# Side-chain changes in a minibinder against an archaeal ubiquitin-like protein

The target was a ubiquitin-like domain-containing protein from Archaea, or possibly one domain of it. Its binding site comprised a largely nonpolar face of strands, an adjoining loop and the C-terminal tail.

Target sequence: MVNYRFRLTGVPPEQAIKQIDIDPTQTIQVVKKNVQKEYKLNPILAIQFIFKGRVLPDTMAFSKAGIHPKKDVITVMATQAGGRKDTLFY

Starting binder, 70 residues: PSRDERARALIRRIDEIIARHGKIPPVLRRALEDLKRELAAGGLSRETLRNIGYLISDIEEMIEEGAAAQ

Computed backbone of the complex, before any changes:
């Protein structure tokens, strides 16, 4: 387990940053499920991890993203097809 | 300001971001266009409009970070 910093978009700054322990051998897809639970995001939302202006592919191992645990922040963008609803969190 | 006025101001901010940046990653461009559609439809709460404001600022920051990384 390695501690990484995440930043959730579209929320007040005090709710944005979380530090989450990640198994970096897991894929982006599996890590997204963990992050969704940590932020208590509505599970209907599609989550994208954005790093250095790029979307991290779901099938990539998290360790391959080139993210430095102590220096870098992974941006989390949560969206719903057809528009945003008032229920970002469950 | 009224919720309609806030929504129109947010739409103007999105248009300005699109005009300022020649290249926008497709995921971020789609997010901006979806937000404009949702804002134009109306009926959004003050809380949702405030959160959209944070999201627009976050997206512009990501666009700028992506440009610097290129």
């Amino acid at each position: 387990m390695v501690n990484y910093r995440f930043r959730l978009t579209g929320v007040p700054p005090e709710q944005a940053i979380k530090q989450i322990d990640i198994d970096p051998t897991q894929t982006i897809q599996v890590v997204k499920k963990n992050v969704q639970k940590e932020y208590k995001l509505n599970p209907i939302l599609a989550i994208q991890f954005i790093f250095k202006g790029r979307v991290l592919p779901d099938t990539m191992a998290f360790s391959k993203a080139g993210i430095h645990p102590k220096k870098d922040v992974i941006t989390v963008m949560a969206t719903q097809a057809g528009g945003r609803k008032d229920t970002l969190f469950y | 300001p009224s919720r309609d006025e806030r929504a129109r101001a947010l739409i103007r901010r999105i248009d300005e971001i699109i005009a300022r940046h020649g290249k926008i990653p497709p995921v971020l461009r789609r997010a901006l266009e979806d937000l404009k559609r949702e804002l134009a439809a109306g009926g959004l709460s003050r809380e949702t409009l405030r959160n959209i404001g944070y999201l627009i600022s976050d997206i512009e920051e990501m666009i700028e970070e992506g440009a610097a990384a290129q």

All structures and outcomes described here reflect a computational prediction of the interface, and none was measured in the laboratory.

In the starting complex, binder helix 2 placed V27 against target I50 and V55, A31 against target M77, and E38 against target G83 and R84. On helix 3, binder Y54, L55 and D58 covered the target stretch from T9 to P13. Binder E61 formed a salt bridge with target R7, and binder M62 rested on target I50 and T75.

## Design 1: L to Y at position 55

With L to Y at position 55 in place, the binder was predicted to fall far short of the running best, the starting design. The leucine on helix 3 had lain against target G10, whereas the tyrosine variant could not be placed reliably. A glycine lets side chains approach the backbone closely, and a rigid ring may have been too bulky there.

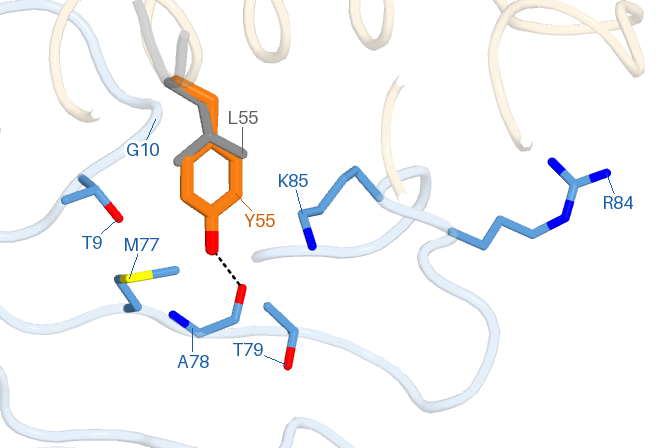
L to Y at position 55, with the old side chain in gray, the new one in orange and target residues, including T9, G10 and M77, in blue. These views use one predicted model apiece and draw its polar contacts as dashes; the text counts only contacts that most of the models share.

## Design 2: Y to I at position 54

Changing Y to I at position 54 seemed, in the model, highly unfavorable to binding. The tyrosine on helix 3 had spanned target G10, V11, P12 and P13, and no dependable arrangement emerged with isoleucine. Aromatic rings stack well on prolines, and a short, branched side chain probably could not replace that broad face.

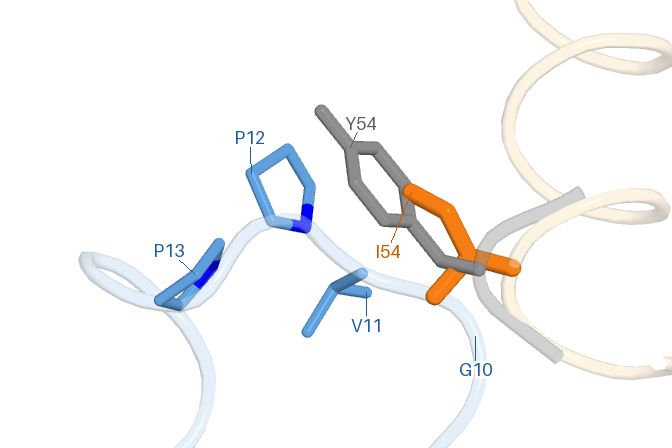
Y to I at position 54, beside target G10, V11, P12 and P13.

## Design 3: L to M at position 55

Incorporating L to M at position 55 left predicted affinity essentially unaltered. Methionine kept the contact with target G10 and also reached target T9. Its flexible, nonpolar chain apparently fitted the same space without advantage, and leucine was retained.

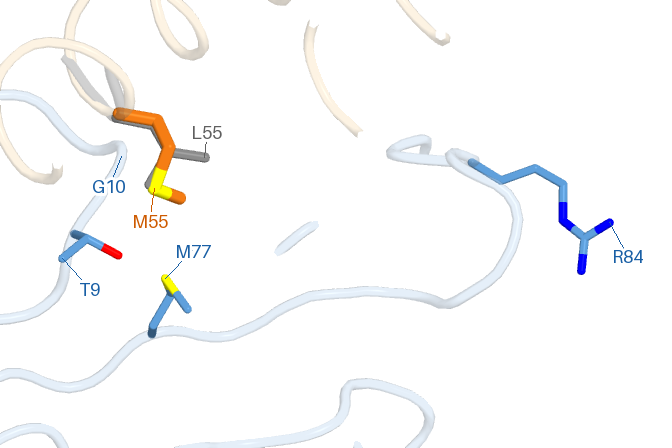
L to M at position 55, with target T9, G10, M77 and R84.

## Design 4: R to E at position 37

For the variant with R to E at position 37, binding was expected to stay level with the running best. Neither residue made a lasting contact with the target from this helix 2 position, which may explain why reversing the charge mattered so little. The change was not kept.

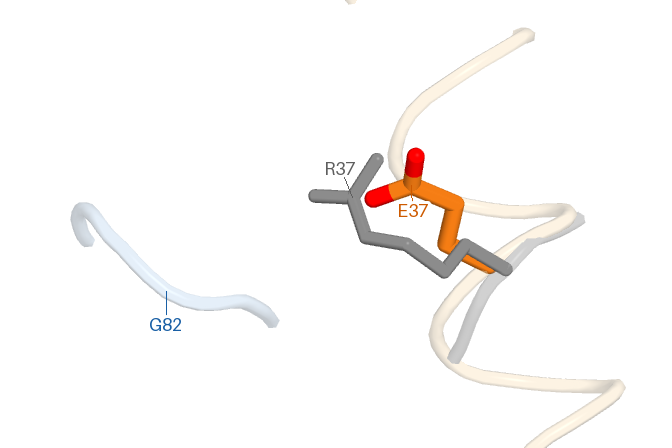
R to E at position 37, with target G82.

## Design 5: L to I at position 55

When the binder acquired L to I at position 55, the complex was computed to be much less stable. Leucine's contact with target G10 gave way to an uncertain binding arrangement. Since the two residues are isomers, shape was the likely cause: isoleucine branches next to the backbone, which restricts its orientations in a helix.

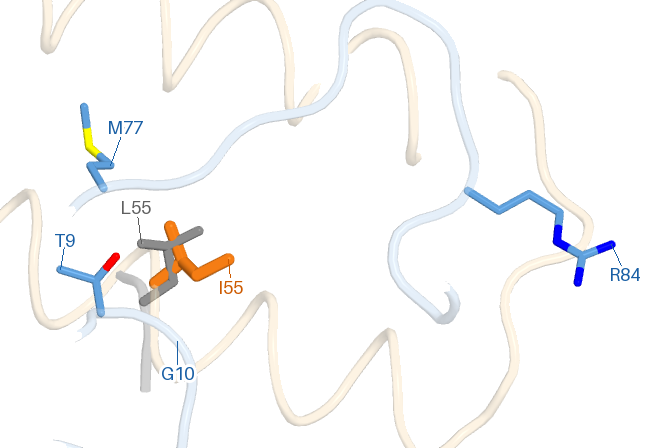
L to I at position 55, with target T9, G10, M77 and R84.

## Design 6: V to I at position 27

With V to I at position 27, the modelled binder appeared to match the running best. Valine on helix 2 had touched target I50 and V55, while isoleucine touched target Q48, V55 and M77. The extra carbon seemed to redistribute packing across the strands without improving it, and valine stayed.

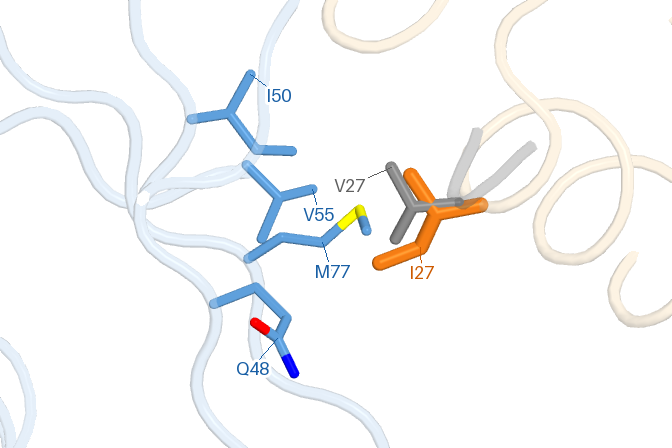
V to I at position 27, among target Q48, I50, V55 and M77.

## Design 7: E to A at position 38

Placed in the running best, E to A at position 38 was predicted to be unfavorable to binding. The glutamate on helix 2 had lain against target G83 and R84 and hydrogen-bonded to the latter's backbone. Alanine only grazed target F89, and presumably lacked the reach and polarity to hold the tail.

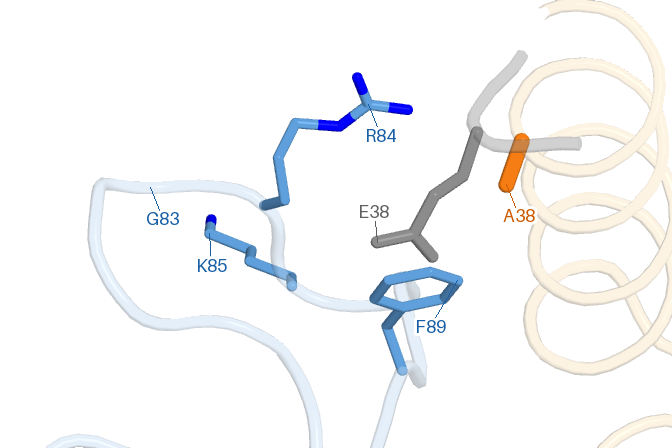
E to A at position 38, with target G83, R84, K85 and F89.

## Design 8: L to T at position 55

Incorporating L to T at position 55 reduced predicted affinity. Threonine exchanged leucine's packing against target G10 for a hydrogen bond to that residue's backbone. The bond apparently did not repay the lost nonpolar contact, and threonine also shares isoleucine's early branching.

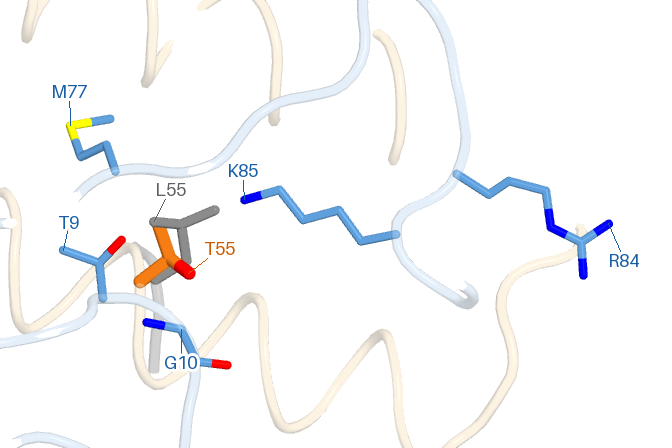
L to T at position 55, with target residues including T9, G10 and M77.

## Design 9: L to F at position 28

Once L to F at position 28 was introduced, binding was expected to increase relative to the running best. Leucine on helix 2 had only brushed target I50 and M77, but phenylalanine settled against both, and binder I59 also gained contact with target M77. The larger ring probably filled a gap over this hydrophobic patch. This design became the running best.

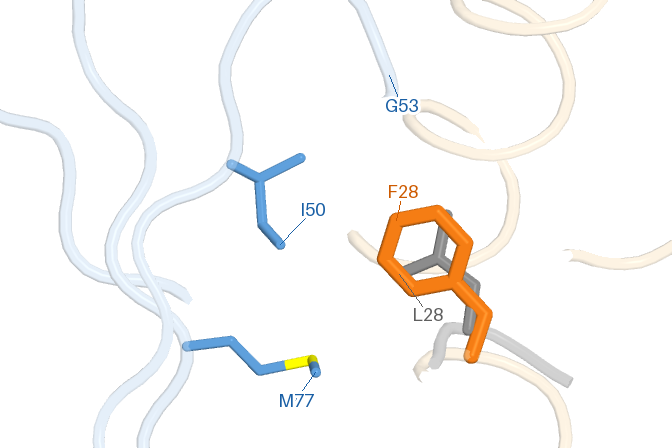
L to F at position 28, with target I50, G53 and M77.

## Design 10: Q to Y at position 70

When the binder acquired Q to Y at position 70, the complex was predicted to be less stable. The terminal glutamine had made marginal contact with target R54, and tyrosine found no consistent partner. So small a difference did not readily explain the result.

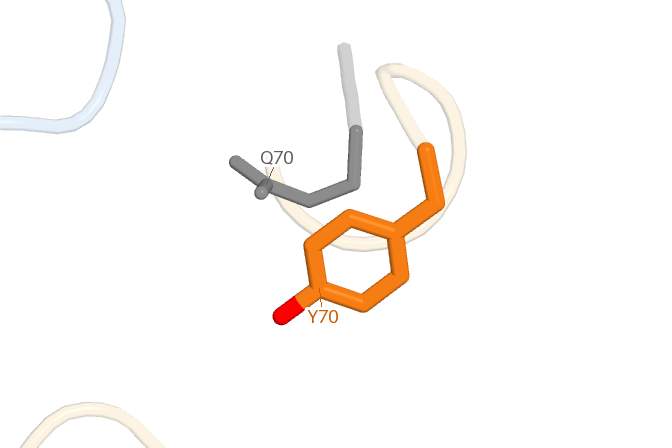
Q to Y at position 70, with the old binder laid onto the new pose and no target residue near enough to be drawn.

## Design 11: G to Y at position 42

With G to Y at position 42 in place, the binder was computed to underperform the running best. The backbone of this loop glycine had hydrogen-bonded to target K85, whereas tyrosine held no stable contact. Binder T48 gained a hydrogen bond to the backbone of target D86, but binder F28 lost target M77 and binder Y54 lost target P13. Replacing glycine may have reshaped the loop and shifted both helices.

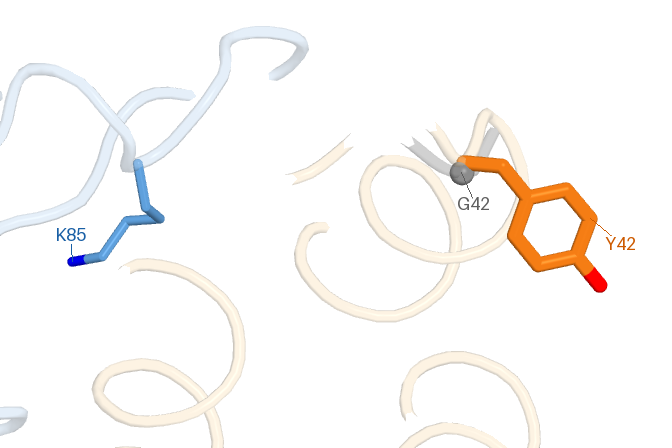
G to Y at position 42, with target K85.

## Design 12: P to Q at position 25

Changing P to Q at position 25 seemed, in the prediction, favorable to binding. Proline, in the loop before helix 2, had not engaged the target consistently, while glutamine hydrogen-bonded to the backbone of target G53. Glutamine can donate hydrogen bonds where proline cannot, and it plausibly secured this edge of the interface. The design, now carrying Q25 and F28, became the running best.

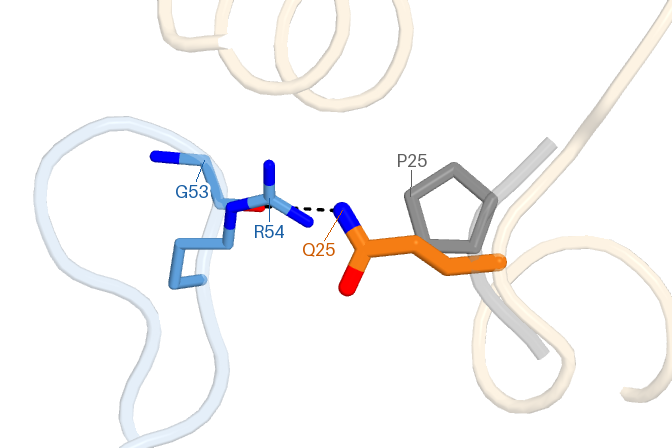
P to Q at position 25, with target G53 and R54.

## Design 13: E to A at position 38

Incorporating E to A at position 38 into the new running best lowered computed affinity. Here glutamate had only skimmed target G82, G83 and R84. Alanine lightly touched target L88, and binder L35 gained packing against target F89. These contacts explained little, but the repeated loss suggested that a long, acidic residue suited the basic stretch of the tail.

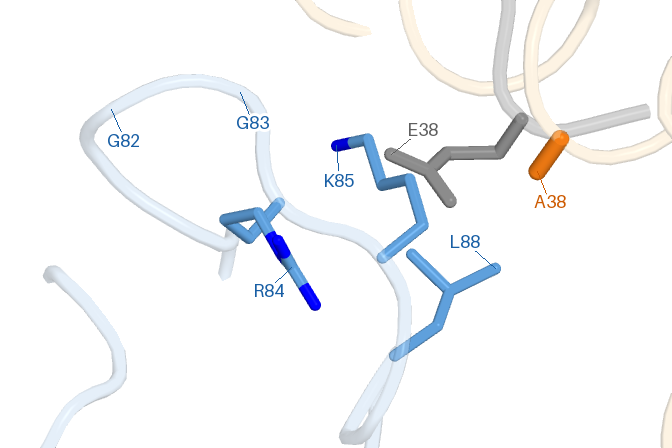
E to A at position 38, with target G82 to K85 and L88.

## Design 14: L to M at position 55

For L to M at position 55, binding was again expected to stay level with the running best. Both residues lay against target T9 and G10, although binder I59 lost its contact with target M77 in the variant. Methionine thus appeared tolerated in either background, but was not adopted.

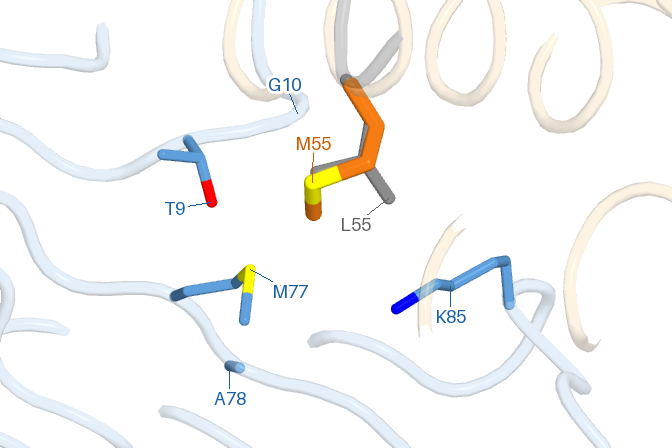
L to M at position 55, with target residues including T9, G10 and M77.

## Design 15: Q to E at position 70

When the binder acquired Q to E at position 70, the modelled complex was about as stable as before. The faint contact with target R54 disappeared, and binder E38 gained packing against target G83. The new charge formed no lasting salt bridge, perhaps because the chain end was mobile, and glutamine remained.

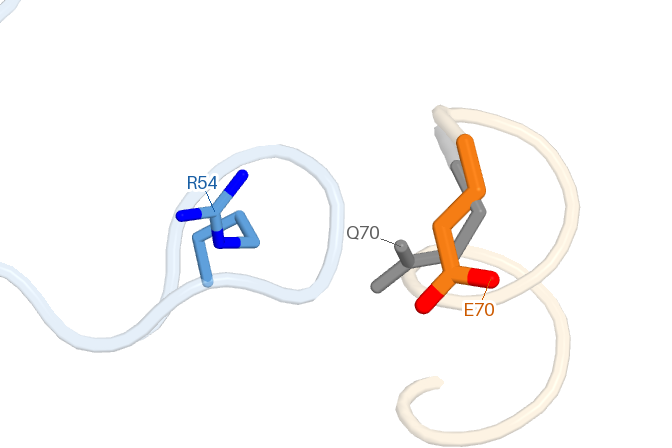
Q to E at position 70, with target R54.

## Design 16: Y to W at position 54

With Y to W at position 54, the binder was predicted to underperform the running best by a wide margin. Tryptophan covered target G10 to P13 just as tyrosine had, so the contacts did not account for the loss. Taken with the isoleucine result, this suggested a surface sensitive to the size and shape of the side chain.

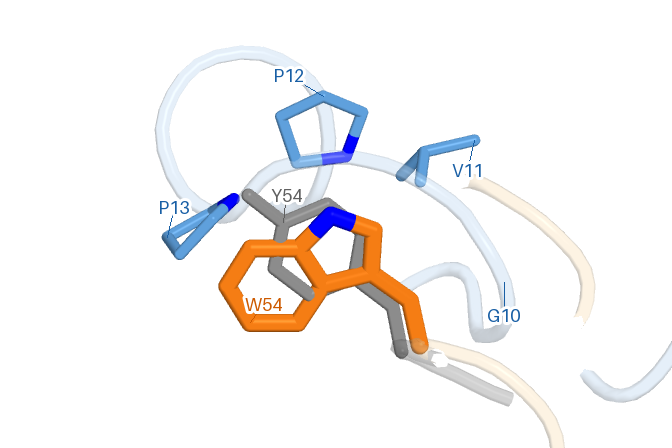
Y to W at position 54, beside target G10, V11, P12 and P13.

## Design 17: L to Y at position 55

Placed in the current running best, L to Y at position 55 again seemed highly unfavorable to predicted binding. Tyrosine kept leucine's contacts with target T9 and G10, reached target M77 and hydrogen-bonded to the backbone of target A78. However, binder A31 and I59 both lost target M77. The ring probably won its contacts by displacing its neighbors.

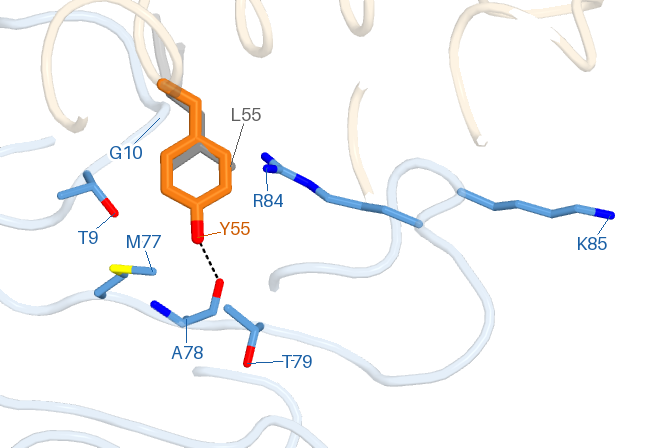
L to Y at position 55, with target residues including T9, G10, M77 and A78.

## Design 18: N to D at position 51

Incorporating N to D at position 51 sharply reduced predicted affinity. Asparagine on helix 3 had lightly touched target G10, V11 and P12, and aspartate still grazed target G10 and P12. That difference hardly explained the loss. One possibility was the cost of partly burying a charge beside an uncharged loop.

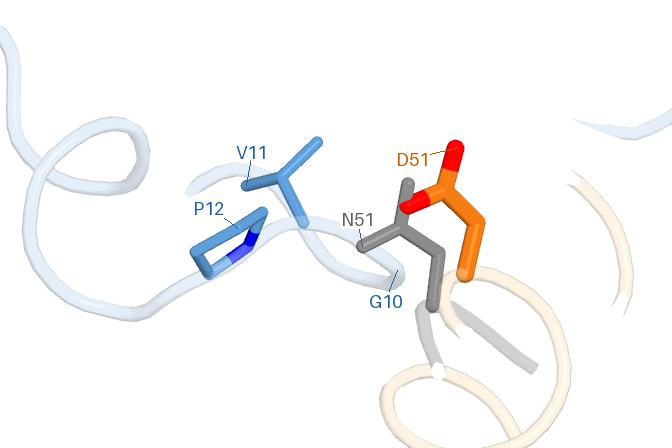
N to D at position 51, with target G10, V11 and P12.

## The final design: P to Q at position 25 and L to F at position 28

The best design overall was design 12, which carried both retained changes. It was predicted to bind far better than the starting binder, and its interface was modelled with confidence.

Final sequence: PSRDERARALIRRIDEIIARHGKIQPVFRRALEDLKRELAAGGLSRETLRNIGYLISDIEEMIEEGAAAQ

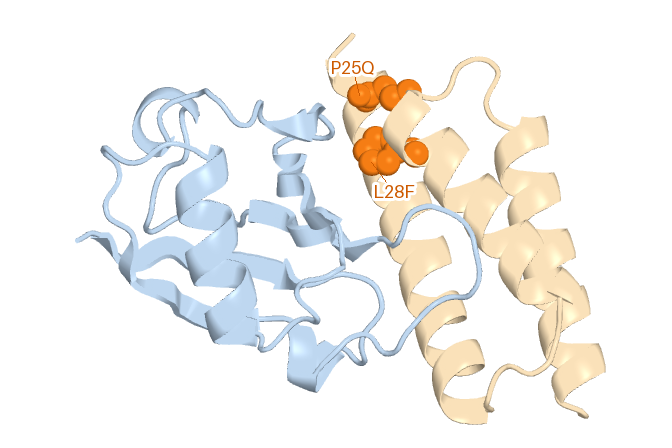
The whole final complex, with the target in pale blue, the binder in pale orange and the side chains that differ from the start as orange spheres.

## What the predictions favored

On the target's strands, the predictions favored close hydrophobic coverage. Binder F28 served better than leucine over target I50 and M77, accompanied by binder A31 and I59 on target M77 and binder M62 on target I50 and T75. Either valine or isoleucine suited binder position 27, against target V55.

The target stretch from T9 to P13 was more selective. It favored tyrosine at binder position 54 over isoleucine and tryptophan, and neutral asparagine over aspartate at position 51. Position 55 did best with leucine or methionine, both nonpolar, moderate in size and unbranched next to the backbone.

Polar contacts bordered this core. Binder Q25 bonded to the backbone of target G53, binder D58 bonded to that of target G10, and binder D58 and E61 formed salt bridges with target R7, although neither acid was varied. Toward the target's tail, glutamate was preferred at binder position 38 and glycine at position 42.

The predictions argued against tyrosine, isoleucine or threonine at binder position 55, alanine at position 38, and tyrosine at loop positions 42 and 70. Additional contacts alone did not ensure better predicted binding: both gains came where a loosely engaged binder position was brought into firm contact with the target.